The binder covers a face of an antibiotic biosynthesis monooxygenase from an unclassified Limnohabitans, where helices bearing both acidic and basic side chains lie beside a hydrophobic recess floored by strands. The binder is a 118-residue nanobody, and both chains are numbered sequentially, without an antibody numbering scheme. Nothing here is measured in the laboratory: every structure and every outcome is a computational prediction.

Target sequence: MTQQAHLRPAIPVFVVLAEFVVKEGMLEVFLAHAFDDAQSSLAKEPGCLQFDVLRSSDHPNGVLFYEVYQSRQAFEEHLKTPHVDKFRAILSEHVQVERPVRTLQRLSPVPT

Starting nanobody: QVQLQESGGGLVQPGGSLRLSCAASGSISSLFLIGWYRQVPGKERELVATISSDGNTDFADSARGRFTISRGNAKNTVYLQMNNLKPEDTAVYYCWSVPEGSFYSATWGQGTQVTVSS

Predicted structure:
């Protein structure tokens, strides 16, 4: 078993940060839909490695998704699923602002 | 918001070919995914084919090997070439896209009818 993980390039995972400002009074319903999307993604998509639904500490109606996929292609597959289509359908009624989504490469932690 | 307009549908005999076009009102280089769904009346929409902004293509099993998808960036158009058409390919075909940076938004075209009749 090699002990020089810092000498190997990180296996690139595809990280997505999706941030929403939820409309006044809509947070509970929005979170129920967000949890369904997260749970369905983890259960039905082999390429979805992590899907955290986070509340902002600084913005009372701010919600962030921290999503990790095996690859960009795995994220493309996520976007074509019925459970994402279901989530998309509720955005106009519940979300005031969808901030530009960030995509990232995770540099740490490095797989051991 | 990008608007999508399909064209190229029509009536064709089994074994024939059609080429569908999806013209975008803005630059297709601003789209993360663009592609095609189809719907038979009384059934849910099903994915047919997609092409991503980095050129990666994906196909439903029913389309793989018979259909191809391509981008004409200079014409802001995505094409679906459908070969060896079968009666079960009869449906309304919808262009669909996901913009870069707004992945939880999607845009649909109005649809074009494809009829494969023996």
């Amino acid at each position: 078993m090699t002990q020089q993980a810092h000498l190997r390039p990180a296996i690139p995972v595809f990280v997505v940060l999706a941030e929403f400002v939820v409309k006044e009074g809509m947070l509970e319903v929005f979170l129920a839909h967000a949890f369904d999307d997260a749970q369905s993604s983890l259960a039905k998509e082999p390429g979805c490695l992590q899907f955290d639904v986070l509340r902002s500490s600084d913005h009372p109606n701010g919600v962030l998704f921290y999503e990790v996929y095996q690859s960009r292609q795995a994220f493309e597959e996520h976007l074509k699923t019925p459970h994402v289509d279901k989530f998309r359908a509720i955005l106009s009624e519940h979300v005031q602002v969808e901030r530009p989504v960030r995509t990232l490469q995770r540099l740490s932690p490095v797989p051991t | 918001q990008v608007q999508l307009q399909e064209s190229g549908g029509g009536l064709v005999q089994p074994g024939g070919s059609l080429r569908l076009s999806c013209a975008a009102s803005g630059s297709i280089s601003s789209l993360f995914l663009i592609g095609w769904y189809r719907q038979v009346p009384g059934k849910e929409r099903e994915l047919v084919a997609t092409i991503s902004s980095d050129g990666n293509t994906d196909f439903a099993d029913s389309a793989r090997g018979r259909f191809t998808i391509s981008r004409g960036n200079a014409k802001n158009t995505v094409y679906l070439q459908m070969n060896n058409l079968k009666p079960e390919d009869t449906a309304v075909y919808y262009c669909w896209s996901v913009p870069e940076g707004s992945f939880y938004s999607a845009t649909w075209g109005q649809g074009t009818q494809v009829t494969v009749s023996s």

At the outset, the binder's CDR1 rests against the helix carrying target Phe75 and Leu79, while CDR2 meets target Arg72, Glu76 and Lys80. CDR3 places Tyr104 in the recess and runs alongside target Glu98 to Val101. Each design is made from, and compared with, the best sequence so far, called the template.

The first design combines Asn56Arg, Asp58Asn and Gly101Asn, and the predicted verdict is inconsequential. Arg56 turns a hydrogen bond with target Glu76 into a salt bridge, while Asn58 gives up the salt bridge with target Lys80. Asn101 keeps its backbone bond to target Val101 and adds contact with Pro100. Gains and losses may cancel, and the template stays.

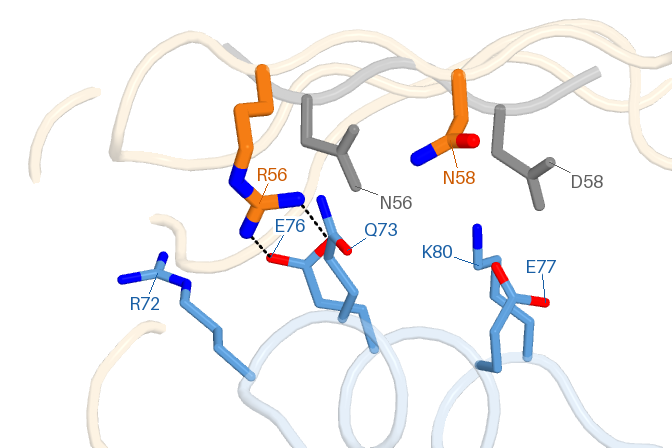
Asn56Arg and Asp58Asn near target Arg72, Gln73, Glu76, Glu77 and Lys80, with old side chains gray, new ones orange and target residues blue. Dashes in these pictures mark polar contacts in a single prediction; some don't hold up in repeat predictions, and the text doesn't count them.

Trp96Ala with Phe103Leu pushes predicted binding sharply downward. In the template, Trp96 leans on target Lys80, and Phe103 covers target Phe75, Leu79, Val101 and Thr103. Removing aromatic surface at both sites may loosen the fit, but the new complex cannot be modelled reliably enough to tell.

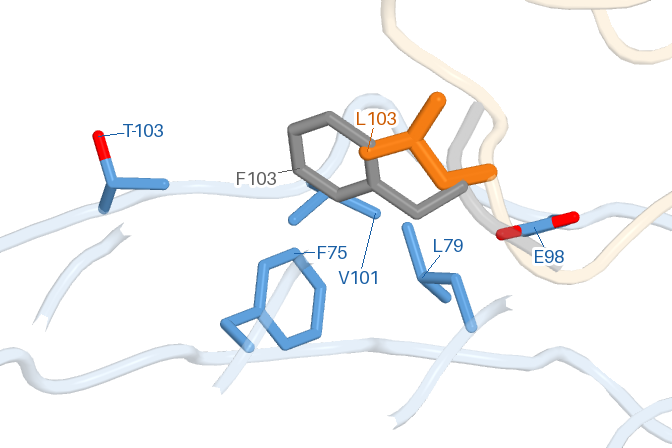
Phe103Leu beside target Phe75, Leu79, Glu98, Val101 and Thr103.

Were the binder to take on Phe32Ala, Asp58Ser and Phe103Leu, the expected result would be a large loss of binding. The edits replace two rings lying against target Phe75 and Leu79 and remove the charge paired with Lys80. Again no trustworthy arrangement emerges. Leu103 is common to both losses but is never tested alone.

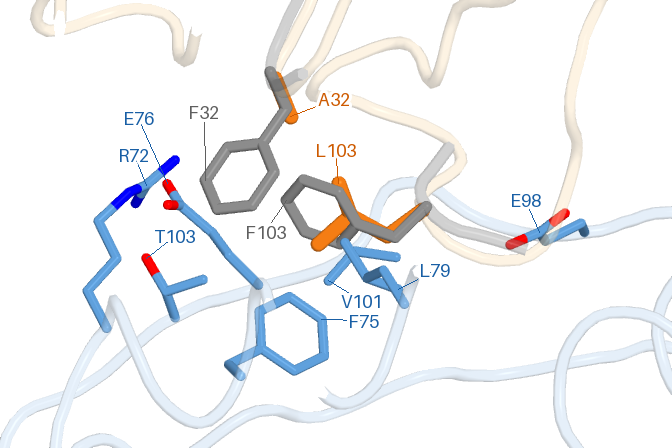
Phe103Leu and Phe32Ala near target Arg72, Phe75, Glu76, Leu79 and Val101.

For Asn56Arg, Ser102Ala and Phe103Pro, the computed verdict is beneficial. Arg56 again pairs with target Glu76 and lies against Gln73, while Ala102, like the serine, only grazes target Glu98. Pro103 retains contact with target Phe75, Leu79 and Val101 and the backbone bond to Arg88, so this site does not need an aromatic ring; proline may also steady the loop. Binder Glu100 and Arg45 gain salt bridges with target Arg72 and Asp85, respectively. This design becomes the template.

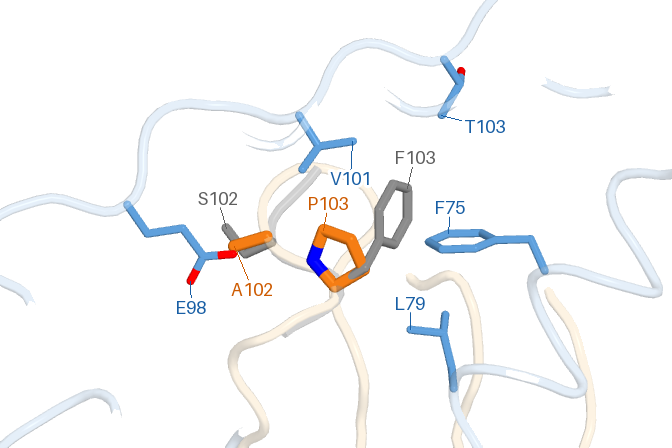
Phe103Pro and Ser102Ala beside target Phe75, Leu79, Glu98, Val101 and Thr103.

Arg56Asn, Thr57Ile and Ala102Ser together move predicted binding downward. The salt bridge to target Glu76 reverts to a hydrogen bond, Ser102 stays marginal, and position 57 makes no lasting contact as either residue. Since Pro103 is still present, proline alone may not account for the preceding gain, although Ile57 clouds the comparison.

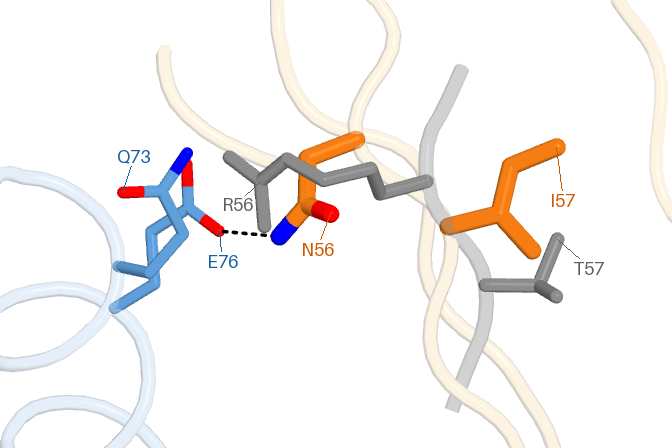
Arg56Asn and Thr57Ile near target Gln73 and Glu76.

With Phe32Leu and Gly101Val, the binder would be expected to bind better. Leu32 touches only target Phe75, where phenylalanine also reached Arg72 and Leu79. Binder Val101 preserves the backbone bond to target Val101 and adds packing against Pro100. Elsewhere, binder Thr50 regains a hydrogen bond to target Lys80 and the Tyr104 backbone gains one to Arg88, though the Arg45 salt bridge goes. A smaller residue at 32 and a less flexible one at 101 may seat the loops better. Both edits enter the template.

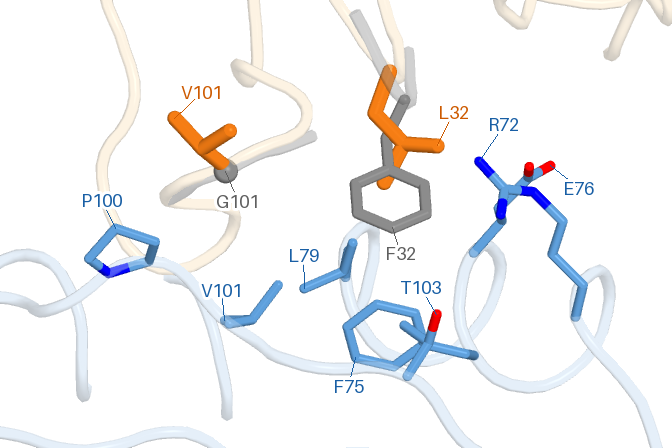
Phe32Leu and Gly101Val near target Arg72, Phe75, Leu79, Pro100 and Val101.

The Leu32Tyr, Leu33Arg and Thr50Arg design is predicted to be strongly detrimental. Arg33 and Arg50 form salt bridges with target Glu76 and Asp85, but both abandon contacts with Lys80, and Arg50 approaches the like charge of target Arg88. Tyr32 loses hold of target Phe75. The new ion pairs apparently cannot repay the lost packing.

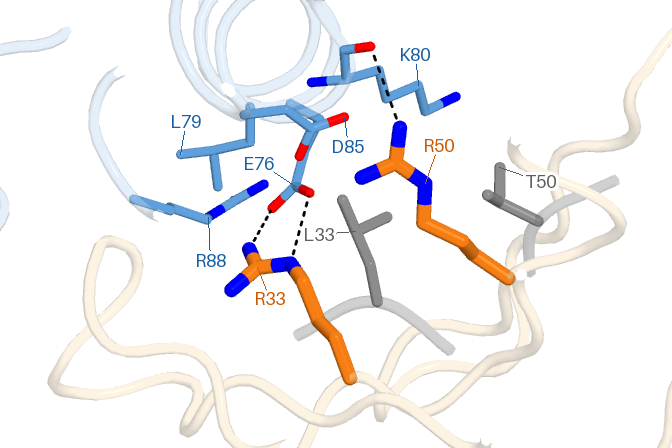
Leu33Arg and Thr50Arg among target Glu76, Leu79, Lys80, Asp85 and Arg88.

Leu32Phe, Arg56Asn and Val101Gly drive modelled binding steeply downward. Phe32 touches more of the target helix than leucine does, but Asn56 holds no steady contact and Gly101 loses target Pro100. Apart from Asn56, this sequence is the previous template, so the size of the drop suggests that Arg56 contributes in its own right.

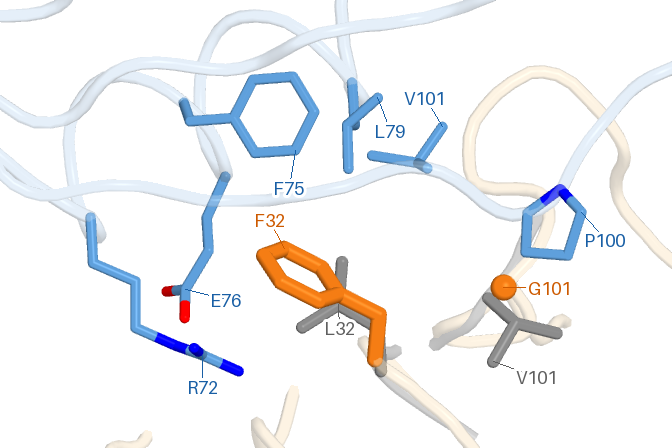
Leu32Phe and Val101Gly near target Arg72, Phe75, Glu76, Leu79, Pro100 and Val101.

Were the binder to adopt Asp58Ser and Glu100Gln, predicted binding would be about unchanged. Ser58 hydrogen-bonds to target Lys80 in place of the salt bridge and no longer sets a negative charge near Glu77. Gln100 loses the salt bridge to target Arg72. Either both charges are dispensable or the effects offset each other, and the template is retained.

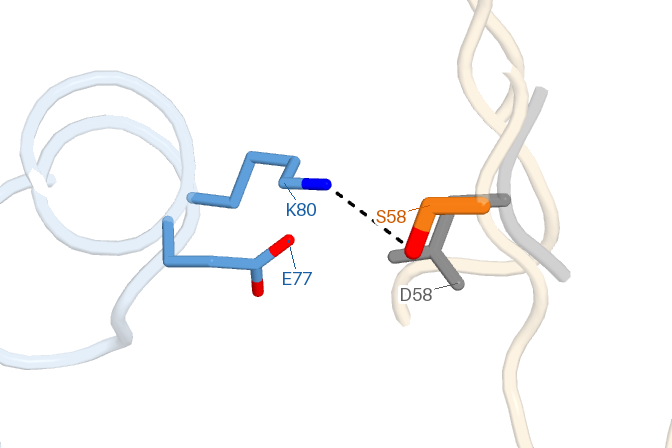
Asp58Ser beside target Glu77 and Lys80.

For Thr50Gln, Ala102Asn and Ser105Leu, the prediction is strongly detrimental. Gln50 still lies against target Lys80 but loses the hydrogen bond, and Asn102 only brushes target Glu98 to Pro100. Leu105 has no hydroxyl to offer target Glu98, and the backbone bonds from binder positions 104 and 105 to that residue also disappear. This polar anchor probably helps hold CDR3 in place.

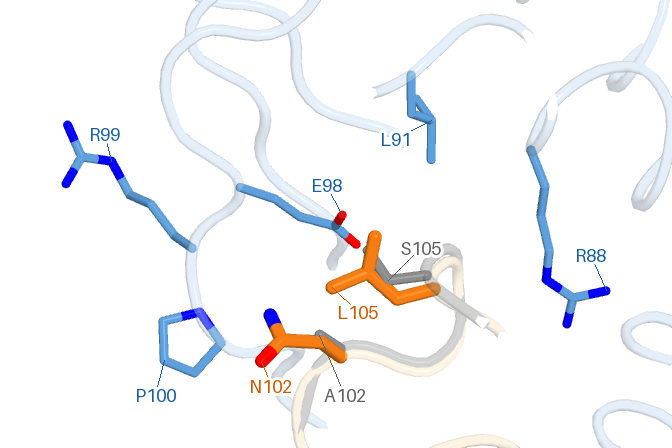
Ser105Leu and Ala102Asn near target Arg88, Leu91, Glu98, Arg99 and Pro100.

Arg56Gln, Trp96Asn and Ala102Arg push predicted binding downward. Gln56 cannot form the salt bridge with target Glu76, and Asn96 loses the tryptophan's light contacts with target Leu79, Lys80 and Arg88. Arg102 bonds to the backbone of target Glu98 and reaches Pro100, which seems insufficient compensation.

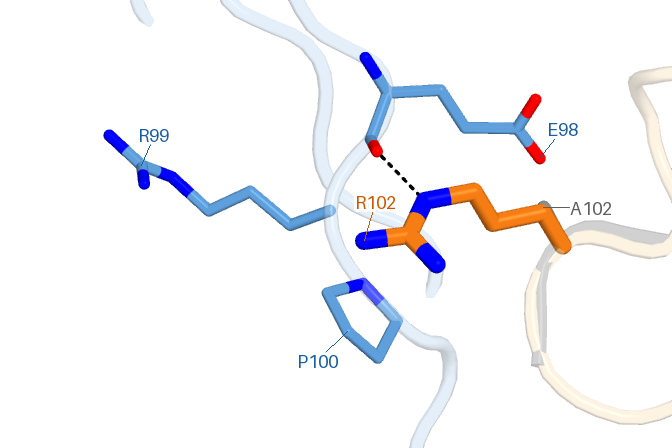
Ala102Arg alongside target Glu98, Arg99 and Pro100.

Taking on Val101Lys, Ser105Thr and Ala106Met would bring an expected loss of binding. Lys101 and Met106 keep their predecessors' contacts with target Pro100 and Val101, and with Arg88, respectively. Thr105 retains a hydrogen bond to target Glu98 but loses the backbone one, and Tyr104 loses its backbone bond to target Arg88. These small changes hint at a shifted loop without identifying the edit responsible.

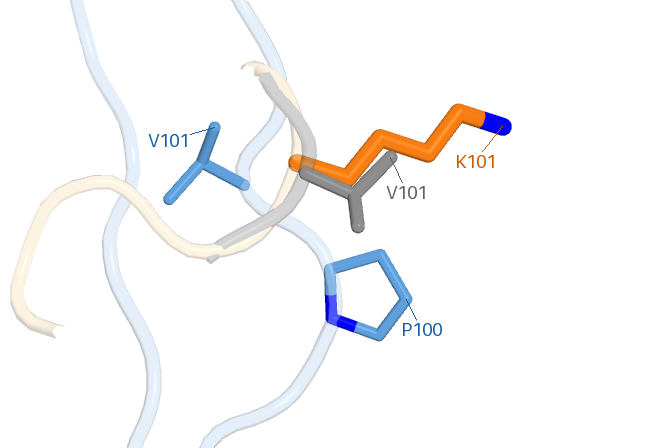
Val101Lys beside target Pro100 and Val101.

The computed verdict on Leu33Ala with Ser53Asn is strongly detrimental. Alanine is too short to maintain leucine's packing against target Glu76 and Lys80, and Asn53 loses what was only a glancing contact with target Arg72. Leu33 is therefore the likelier loss: even charged target residues offer hydrocarbon stems for a nonpolar side chain to rest on.

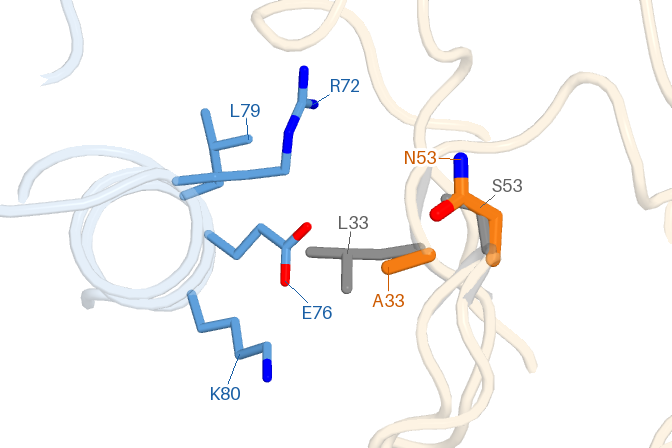
Leu33Ala and Ser53Asn near target Arg72, Glu76, Leu79 and Lys80.

Val98Ile with Tyr104Glu sends predicted binding far downward. No dependable complex is obtained, so only the old contacts offer guidance. Binder Val98 is peripheral, whereas Tyr104 sits among target Ala18, Phe20, Phe65, Val84 and Phe87 and hydrogen-bonds to Glu67 and His78. A carboxylate would be poorly suited to this largely nonpolar pocket, which already holds an acid.

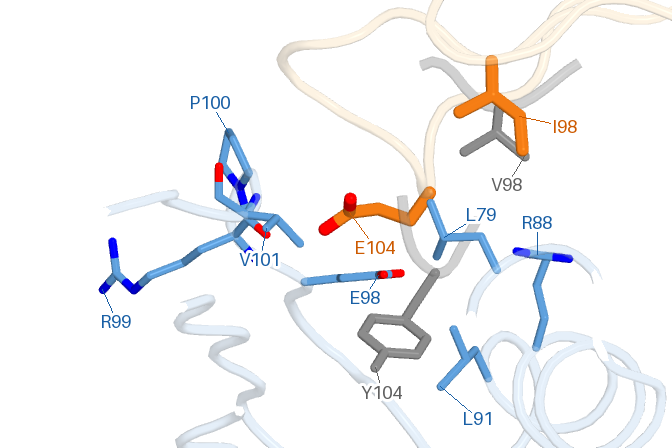
Tyr104Glu and Val98Ile with target Leu79, Arg88, Leu91 and Glu98 to Val101.

Were the binder to carry Tyr104Val and Ala106Asp, the result would be a large predicted loss. Val104 reaches only target Phe87 and Leu91, leaving the pocket's depths and the bonds to Glu67 and His78 unattended. Asp106 gains a salt bridge with target Arg88 but sits near Asp85. Hydrophobicity at 104 appears insufficient without tyrosine's length and hydroxyl.

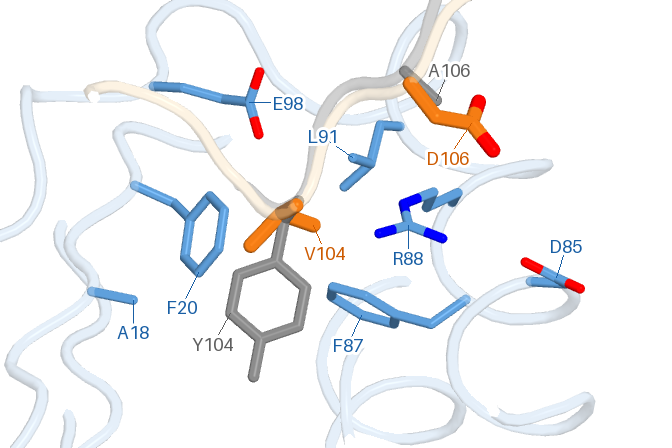
Tyr104Val and Ala106Asp among target Ala18, Phe20, Asp85, Phe87, Arg88 and Leu91.

Thr50Trp, Ala102Tyr and Ser105Gln are computed to be detrimental. Trp50 lies against target Lys80 without a hydrogen bond, and binder Asp58 loses its salt bridge to that lysine. Tyr102 spreads across target Glu98 to Pro100 and Gln105 still bonds to Glu98, but the backbone bonds from binder positions 104 and 105 vanish. The added bulk may displace close polar contacts.

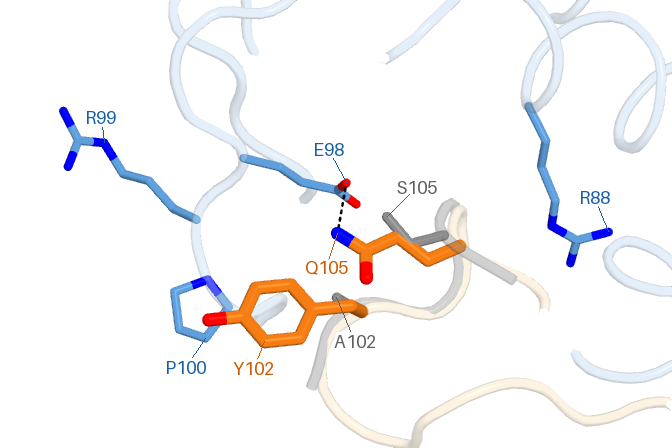
Ala102Tyr and Ser105Gln near target Arg88, Glu98, Arg99 and Pro100.

Leu32Phe, Val98Ile and Ala106Phe push modelled binding sharply downward. Phe32 extends to target Phe14, Arg72 and Leu79, Ile98 presses on Leu79, and Phe106 stays against Arg88. Meanwhile, binder Thr50 loses its hydrogen bond to target Lys80 and Tyr104 its backbone bond to Glu98. Larger side chains may again be propping the surfaces apart.

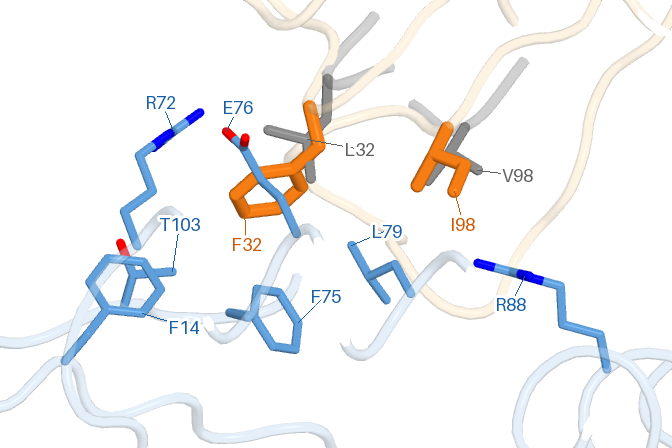
Leu32Phe and Val98Ile near target Phe14, Arg72, Phe75, Leu79 and Arg88.

Were the binder to take on Asp54Glu, Asp58Ser and Ala106Asn, the result would be a predicted improvement. Asp54 has no steady contact in the template, whereas the longer Glu54 reaches target Arg72 for a salt bridge, despite nearing Glu76. Ser58 again hydrogen-bonds to target Lys80 without a charge beside Glu77, and Asn106 rests on target Arg88 as alanine did. The new salt bridge is a plausible source of the gain, though it is not isolated. All three edits are kept.

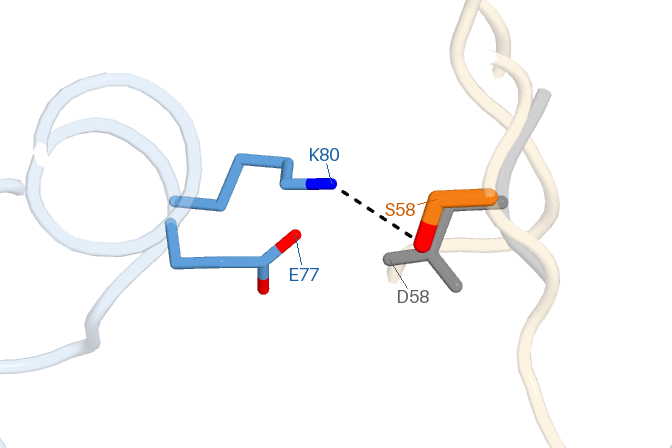
Asp58Ser with target Glu77 and Lys80.

This design is the best overall, with a confidently modelled interface and far better predicted binding than the start. It carries Phe32Leu, Asp54Glu, Asn56Arg, Asp58Ser, Gly101Val, Ser102Ala, Phe103Pro and Ala106Asn.

Final nanobody: QVQLQESGGGLVQPGGSLRLSCAASGSISSLLLIGWYRQVPGKERELVATISSEGRTSFADSARGRFTISRGNAKNTVYLQMNNLKPEDTAVYYCWSVPEVAPYSNTWGQGTQVTVSS

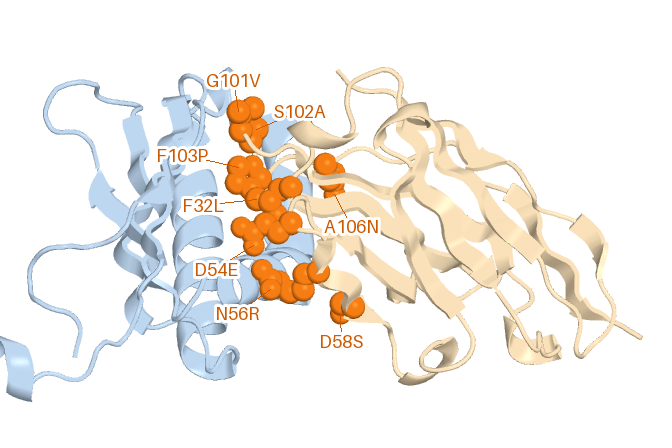
The whole final complex, with the target pale blue, the binder pale orange and side chains that differ from the start as orange spheres.

Because the edits come in groups, preferences at single positions remain inferences. In CDR3, the predictions favor Tyr104 filling the target's pocket and bonding to Glu67 and His78, Pro103 against target Phe75 and Leu79, and Ser105 anchoring target Glu98, with compact valine and alanine at 101 and 102. Along the helix, they favor leucines at binder positions 32 and 33, small hydroxyl side chains at 50 and 58 for target Lys80, arginine at 56 for target Glu76, and acids long enough to reach target Arg72 at 54 and, less certainly, 100. They disfavor shortening Tyr104 or Leu33, placing bulky residues at 32, 50, 102, 105 or 106, and adding salt bridges at the expense of close packing and the backbone hydrogen bonds of CDR3.